Side-chain swaps in a minibinder against an archaeal Lon protease

The target is the proteolytic domain of the Lon protease from Methanothermobacter thermautotrophicus.

Target sequence: GGEVGRVNGLAIIGDRSGIILPIAAEAAPAQSKEEGRIIATGKLGEIAREAVQNVSALIKKYTGTDISNYDIHIQFLQAYDGVEGDSASVSVATAVISALEEIPVDQSVALTGSLSIRGDVLPVGGVTGKIEAAAEAGIRKVLIPASNMGDVMIEKKYEDMVEIVPVETLGDVLEHALIG

The starting design is a 71-residue minibinder: MTMEERIEKLQRMTERERRATKSPSKIEQYDYLLLILKIFKRYVKAGAYTAGEADRLLRKYTRRFRRIKAQ

This is the structural model for those sequences.
């Protein structure tokens, strides 16, 4: 099914273990222009806040929305110690865009990637572990940076459990994740 | 006009303007809007929105089209 503002991100916990990292975003117009706030909770809140700020121009390009005119709330729905968050920026951007556009995200899709300010999806670590964790969680489709395809070394049992989709841009991500 | 027909009209207008412009920035913005409209139409067909919600969203997307065109 689909849920507005909710994305199944992928992260590495500890040394090599992949996990599903669910992210929720809510967006509402700020009471006054340019007084909108980004409110992010949990241990990964600062990472989420920085991710939205770093891609604010990209969000404006795609949605027409100046994020300073919105109150944006971001929550990581599970609390995991030791989660490395720099690979979550594509997931955070997708959740925020879904909330701003009011278009549901396909909950059978998971994704990982670092997002440049120009909208390129940059490579991240741990893609094999992330894909295998997604497969074990029943995810049907996993979006990974195209530049990481050479890093994929999943066990044969997972090859038929999940579709791996390489993505190069945020546009590619949105096409697969915003139920299309 | 049905909601679906209204969405299709905006899609055709956006496609026309996308083809007419040489601006890489406008082309990218139109391509994204076309993606959003494709998804929106699918959800309207599936009954995911009330009539009021669909109308509000369509007006939002129409304003975005006009803003891109005016750049």

Structures and outcomes alike are computed, each effect coming from a comparison of modelled interfaces rather than a measurement.

The binder meets the target with its second and third helices and the loop between them. Along helix 2, Glu28 pairs with target Lys61, Tyr32 hydrogen-bonds to target Glu101, and Leu35, Ile36, Ile39 and Tyr43 cover a surface that includes target Ile103, Pro104, Leu178 and Ile179. On helix 3, Arg56 and Arg64 form salt bridges with target Glu102 and Glu101, respectively. Binder Tyr49, Lys60 and Tyr61 hydrogen-bond to the target backbone from Leu100 to Glu102. Each mutant is made from the working design, the best one so far, and compared with it.

1. L35Y/Y43V changes helix 2, where Leu35 rests against target Glu175 and Tyr43 against target Pro104 and Ile179. After these swaps, the binder is predicted to hold the target about as tightly as the working design does. Tyr35 adds contact with target Leu174 and a hydrogen bond to the Glu175 backbone, while Val43 keeps the old partners. Both positions seem to tolerate a change of size, though opposing effects could cancel. The starting design stays.

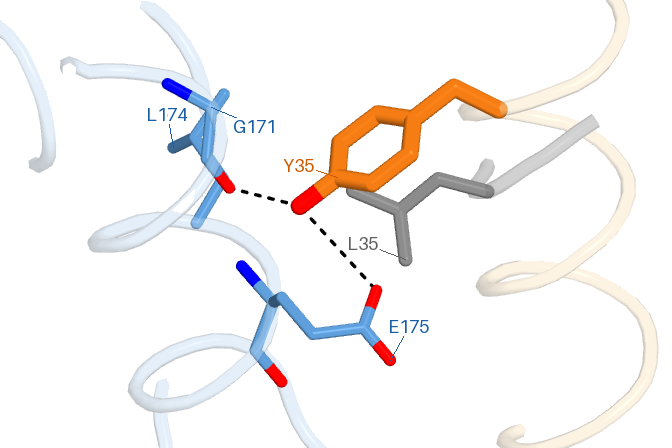
L35Y near target Gly171, Leu174 and Glu175, with the old side chain gray, the new one orange and target residues blue. Each close-up shows one of several predicted models, with close polar atoms joined by dashes; the discussion ignores those that don't recur across predictions.

2. Y32L/I36Y moves an aromatic ring one turn along helix 2. Tyr32 lies against target Tyr62, Thr63, Glu101 and Leu174 and hydrogen-bonds to Glu101, which Ile36 also touches. Under this pair, predicted affinity goes down. The mutant cannot be placed reliably on the target. Leucine has no hydroxyl to offer the glutamate, and a ring at 36 may crowd it, so either swap could be responsible. Neither is kept.

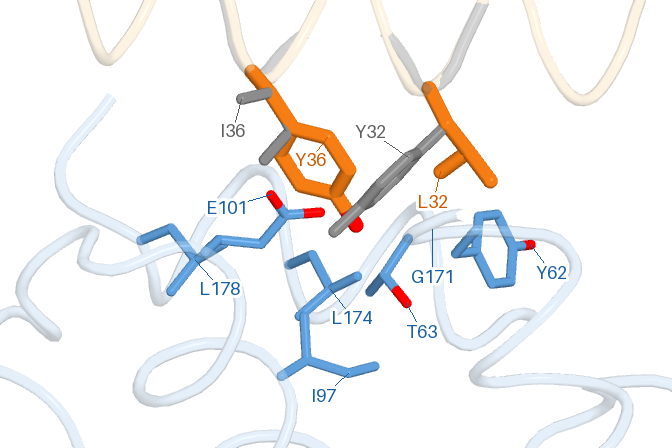
Y32L/I36Y laid onto the earlier design's pose, with target residues including Tyr62, Thr63, Glu101 and Leu174.

3. E28I/A48V replaces Glu28, which forms a salt bridge with target Lys61, and loop residue Ala48, which has no steady contact. The binder is now predicted to bind more readily. Ile28 lies against target Lys61 and Tyr62, Val48 grazes target Pro104, and binder Tyr43 gains hydrogen bonds to the target backbone at Leu178 and Gly180. Added nonpolar contact may outweigh an exposed salt bridge, although the credit cannot be divided between the swaps. This becomes the working design.

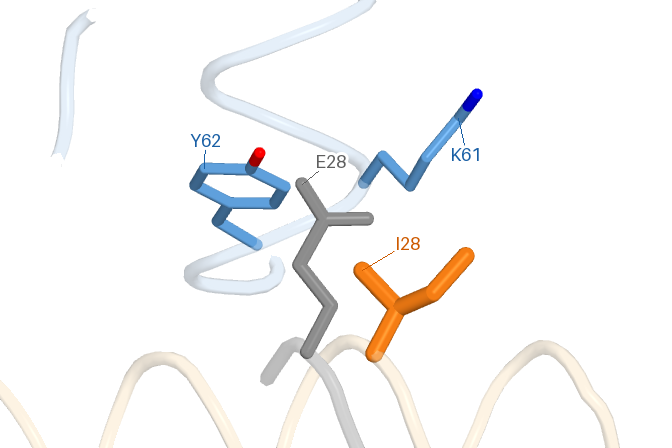
E28I beside target Lys61 and Tyr62.

4. I39M/R56K alters Ile39, which contacts target Leu178, and Arg56, the salt-bridge partner of target Glu102. The short version is that binding is likely worse. No dependable binding position emerges, conservative as both swaps look. Methionine is more flexible than isoleucine, and lysine offers a carboxylate fewer hydrogen bonds than arginine, so either could loosen the fit. The pair is dropped.

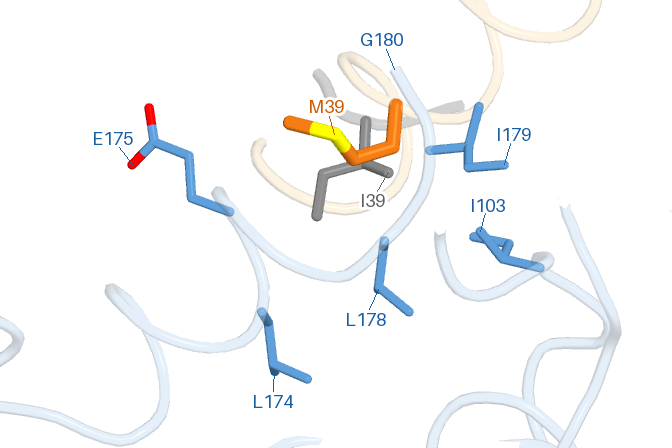
I39M among target Ile103, Leu174, Glu175, Leu178, Ile179 and Gly180.

5. I39Y changes only Ile39, the helix 2 residue against target Leu178. After this swap, the modelled hold is looser than that of the working design. The mutant's placement is uncertain, so its contacts cannot be read. A large ring with a polar tip probably fits poorly where a compact, branched side chain meets the target's nonpolar residues. Ile39 stays.

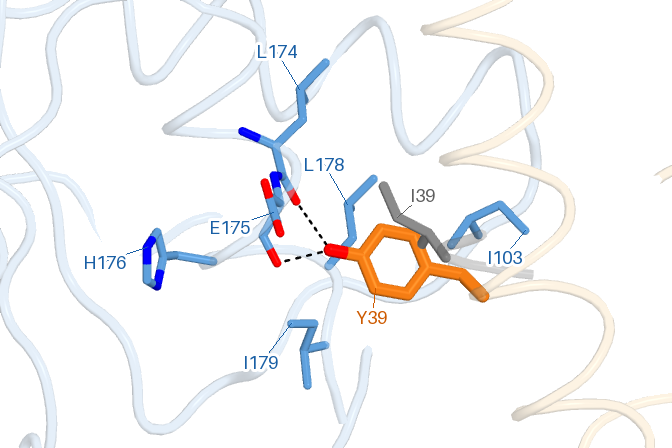
I39Y with target Ile103, Leu174, Glu175, His176, Leu178 and Ile179.

6. R64H replaces the helix 3 arginine that touches target Thr63 and pairs with target Glu101. Under this swap, computed affinity holds steady. His64 stays against Thr63 and hydrogen-bonds to its backbone, while binder Lys60 takes up a salt bridge with Glu101. Binder Tyr32 reaches target Ile97, but Tyr43 loses its backbone bonds and its contact with target Ile103. Lys60 may be covering for the missing charge. The working design is unchanged.

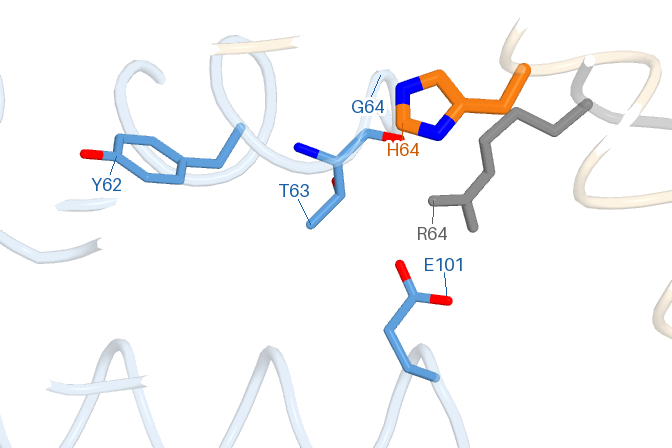
R64H near target Tyr62, Thr63, Gly64 and Glu101.

7. L35A/I36L alters neighbors on helix 2: Leu35 brushes target Gly171 and Leu174, and Ile36 sits against target Glu101 and Ile103. The binder is now expected to bind less readily. Ala35 has no lasting contact, Leu36 keeps only Glu101, and binder Tyr43 loses its backbone bonds to target Leu178 and Gly180. Thinner nonpolar coverage is a plausible cause, at either position. Both swaps are discarded.

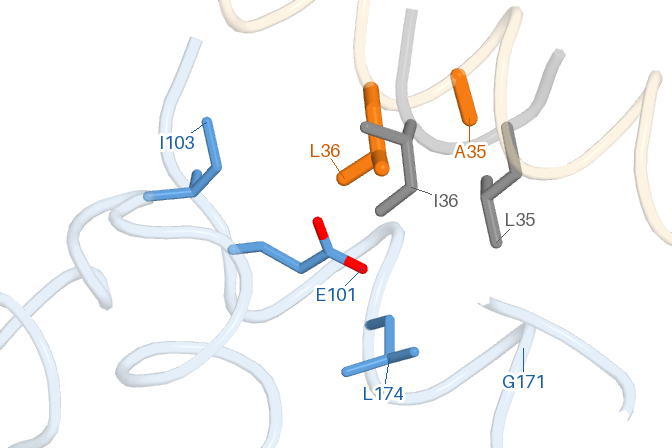
L35A/I36L with target Glu101, Ile103, Gly171 and Leu174.

8. L35S changes just Leu35, with its light contact on target Gly171 and Leu174. In short, binding is likely worse. The mutant finds no reliable seat. Serine is small, polar and less favorable to a helix than leucine. Since the mutant with tyrosine here held level and the one with alanine did not, the position appears to need some bulk. Leu35 stays.

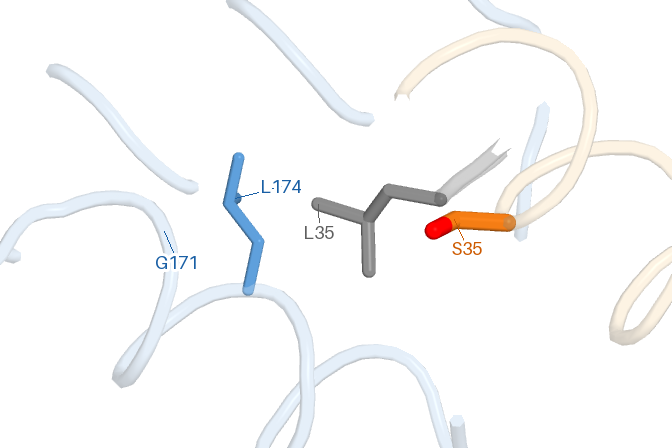
L35S next to target Gly171 and Leu174.

9. L33Q/R66Y replaces Leu33 on helix 2 and Arg66 on helix 3, neither in steady contact with the target. After these swaps, the binder is predicted to hold on more tightly than the working design does. The new residues make no regular contact either, and the only gain is binder Tyr32 reaching target Ile97. The contacts do not really explain the result, which may be an indirect effect on the helices. Both swaps are carried forward.

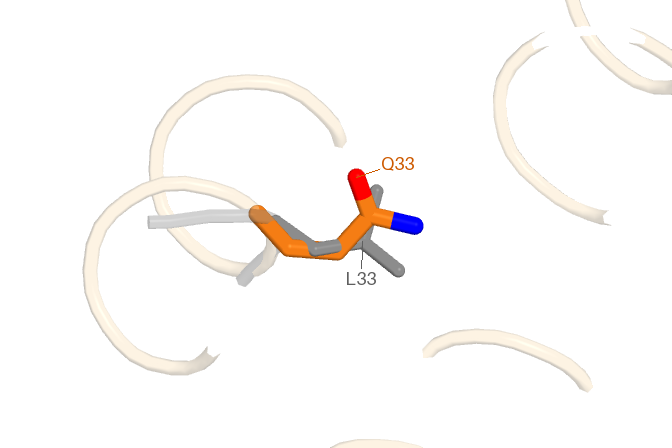
L33Q, with no target residue close enough to be drawn.

10. I36R/I39M changes the middle of helix 2, where Ile36 meets target Glu101 and Ile103, and Ile39 meets target Ile103, Leu178 and Ile179. Under this pair, predicted affinity falls sharply. No trustworthy arrangement of the complex is found. Arginine might pair with Glu101, but it also brings charge beside nonpolar Ile103, and methionine at 39 has already appeared in a mutant that fared worse. Both isoleucines remain.

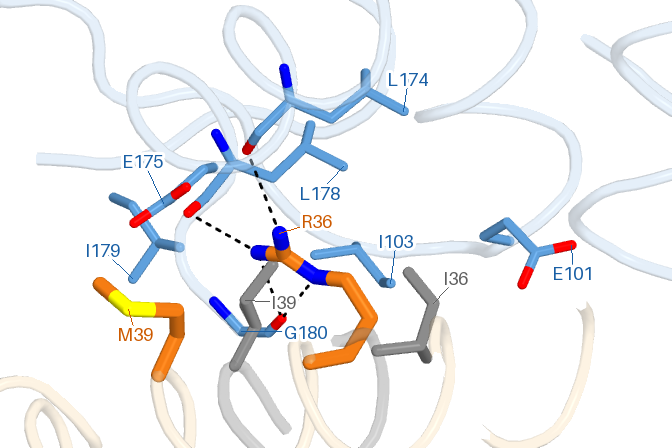
I36R/I39M with target residues including Glu101, Ile103, Leu178 and Ile179.

11. I28A/L57Q replaces Ile28, against target Lys61 and Tyr62, and helix 3 residue Leu57, against target Glu102. The binder is now predicted to bind much less readily. Ala28 keeps the same partners with a smaller surface, and Gln57 trades its contact for a hydrogen bond to the target Glu101 backbone. Binder Tyr61 loses its own bond to that backbone and Tyr32 leaves target Ile97, although Lys60 gains a salt bridge with Glu101. The new polar contacts apparently cannot repay these losses. The mutant is set aside.

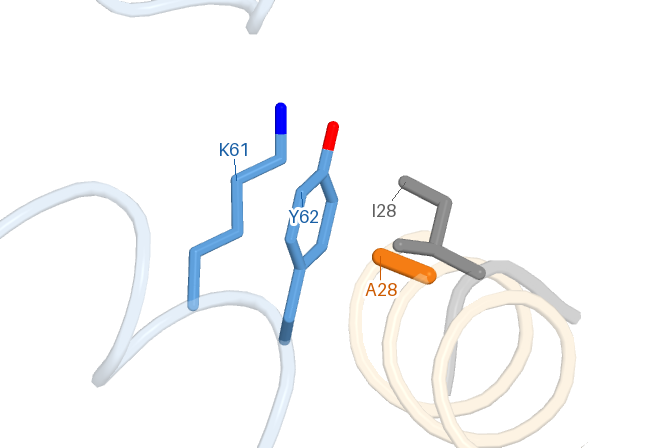
I28A beside target Lys61 and Tyr62.

12. Y32T/K60N replaces Tyr32, which spans target Tyr62, Thr63, Ile97, Glu101 and Leu174, and Lys60, which hydrogen-bonds to the target Leu100 backbone. The short version is that binding is likely much worse. Thr32 reaches only Tyr62, touching it and bonding to its backbone, and Asn60 has no steady partner. Binder Arg42 loses target Ile179, and Tyr43 its bond to target Leu178. Both new side chains seem too short for the gaps their predecessors crossed. Neither is kept.

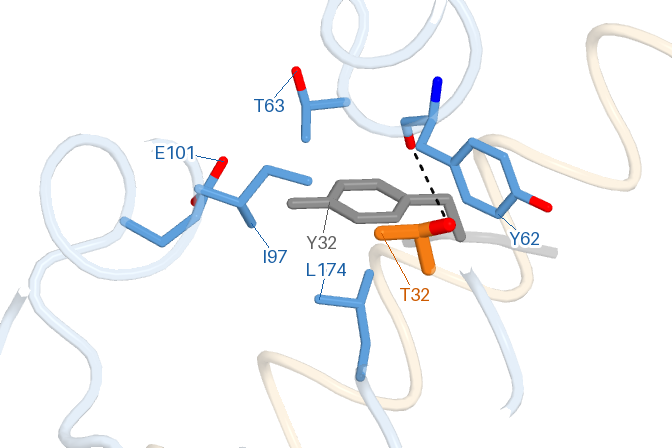
Y32T with target Tyr62, Thr63, Ile97, Glu101 and Leu174.

13. K38Y/K60L replaces Lys38, which pairs with target Glu175, and Lys60, bonded to the target Leu100 backbone. After these swaps, the modelled hold is far looser than that of the working design. Neither new residue stays in contact. Binder Arg64 gains a bond to the target Thr63 backbone, while Arg42 loses target Ile179. Removing positive charges from a face opposite several glutamates is the likely cost, though each lysine's share is unknown. Both lysines stay.

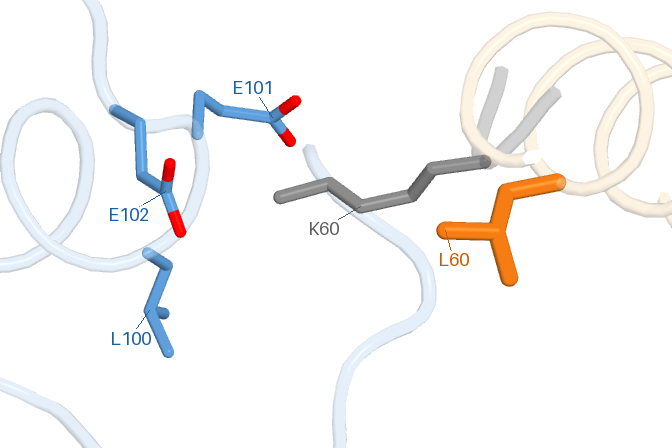
K60L near target Leu100, Glu101 and Glu102.

14. Y43A removes the helix 2 ring that lies against target Ile103 and Pro104 and hydrogen-bonds to the target backbone at Leu178 and Gly180. Under this swap, predicted affinity goes up sharply. Ala43 only skims target Ile179 and Gly180, but binder Arg42 now bonds to the target backbone at Glu175 and Gly180, and Ile39 reaches target Leu174. Binder Tyr32 gives up target Ile97 and Leu174, and Ile36 gives up Ile103. The ring may have kept the helix from settling against the target. Valine brought no such gain, but it is bulkier than alanine and came with L35Y in an earlier design. This becomes the working design.

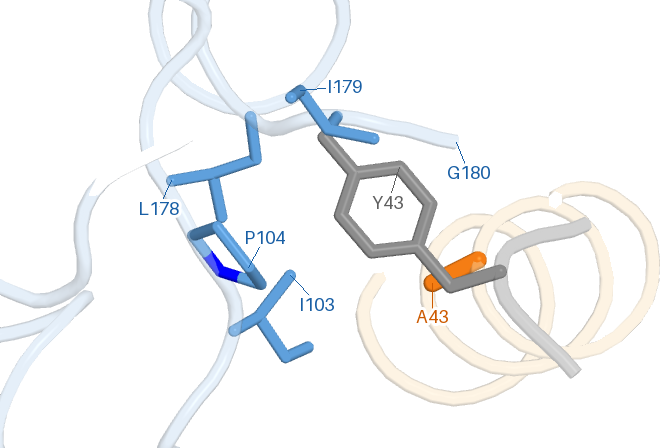
Y43A with target Ile103, Pro104, Leu178, Ile179 and Gly180.

15. I39L/R42E changes Ile39, against target Ile103, Leu174, Glu175 and Leu178, and Arg42, bonded to the target backbone at Glu175 and Gly180. The binder is now expected to bind less readily. Leu39 exchanges Leu174 and Glu175 for target Ile179, which Glu42 just brushes, and binder Ile36 regains Ile103. Glutamate cannot donate arginine's hydrogen bonds and may be repelled by Glu175, though the altered shape at 39 could also contribute. The pair is dropped.

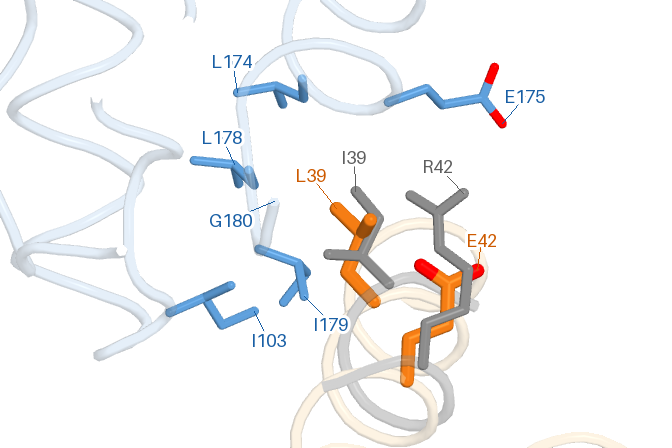
I39L/R42E with target Ile103, Leu174, Glu175, Leu178, Ile179 and Gly180.

16. F40P/R56Q replaces helix 2 residue Phe40, in light contact with target Ile103, and Arg56, paired with target Glu102. In short, binding is likely much worse. Neither new residue keeps a contact. Binder Ile36 shifts from target Glu101 to Ile103, Ile39 loses target Leu174, and Val48 loses target Pro104, while binder Lys60 and Tyr61 gain bonds to Glu101. Proline probably distorts the helix, and neutral glutamine cannot form the salt bridge, so there are two plausible causes. Neither swap is kept.

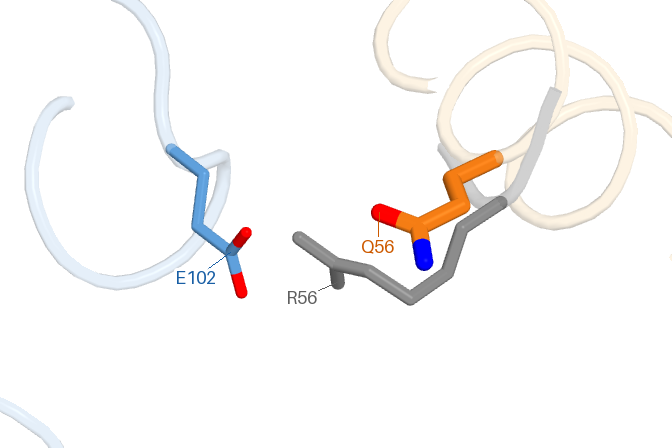
R56Q beside target Glu102.

17. L57K/R64Q alters helix 3, where Leu57 rests on target Glu102, and Arg64 touches target Thr63 and pairs with target Glu101. After these swaps, the binder is predicted to hold on more loosely than the working design does. Lys57 bonds to the Glu101 backbone, and Gln64 only grazes Thr63. Binder Tyr61 shifts its bond from the backbone of Glu101 to the side chain, and Lys60 loses a salt bridge with Glu102. Because histidine was tolerated at 64, suspicion leans toward position 57, where glutamine also accompanied a displaced Tyr61 bond, but neither swap is isolated. The working design stays.

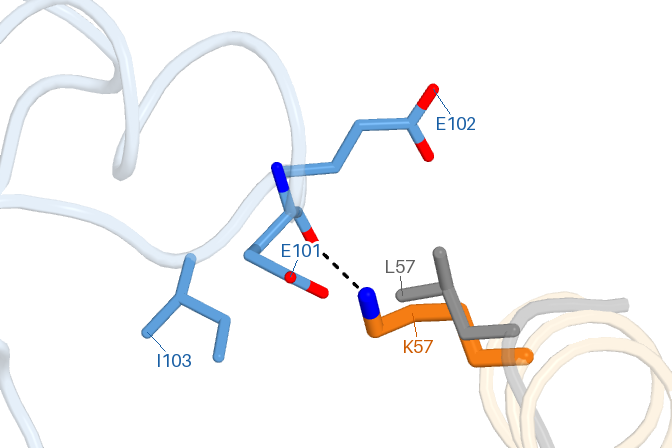
L57K near target Glu101, Glu102 and Ile103.

The best design overall is mutant 14, which carries E28I/L33Q/Y43A/A48V/R66Y relative to the start. It is predicted to bind far better than the starting design, and its interface is modelled with confidence.

Final sequence: MTMEERIEKLQRMTERERRATKSPSKIIQYDYQLLILKIFKRAVKAGVYTAGEADRLLRKYTRRFYRIKAQ

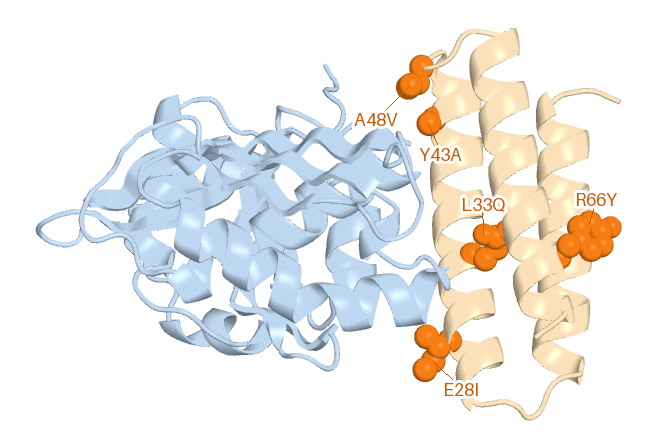
The whole final complex, with the target pale blue, the binder pale orange and the side chains that differ from the start as orange spheres.

The predictions favor a binder whose helix 2 lays nonpolar side chains along the target: isoleucine at 28 against target Lys61 and Tyr62, a residue with leucine's bulk or more at 35, and isoleucines at 36 and 39, the latter against target Ile103, Leu174 and Leu178. Tyr32 supplies both a broad ring and a hydrogen bond to target Glu101. The clearest single gain comes from alanine at 43, which appears to let Arg42 reach the target backbone. Valine at 48 adds contact with target Pro104.

Around this strip, they favor long, positive side chains facing the target's glutamates: Lys38 for Glu175, Arg56 and Lys60 for Glu102, and Arg64 for Glu101, though histidine serves about as well there. Leucine suits 57, where it leaves binder Tyr61 bonded to the target backbone.

The predictions argue against serine at 35 and tyrosine at 39, each tested alone, and prefer alanine to a ring at 43. On the weaker evidence of paired swaps, they also disfavor shortening 28 or 32, replacing either central isoleucine, putting proline in helix 2, making 57 polar, and removing the positive charge at 38, 42, 56 or 60.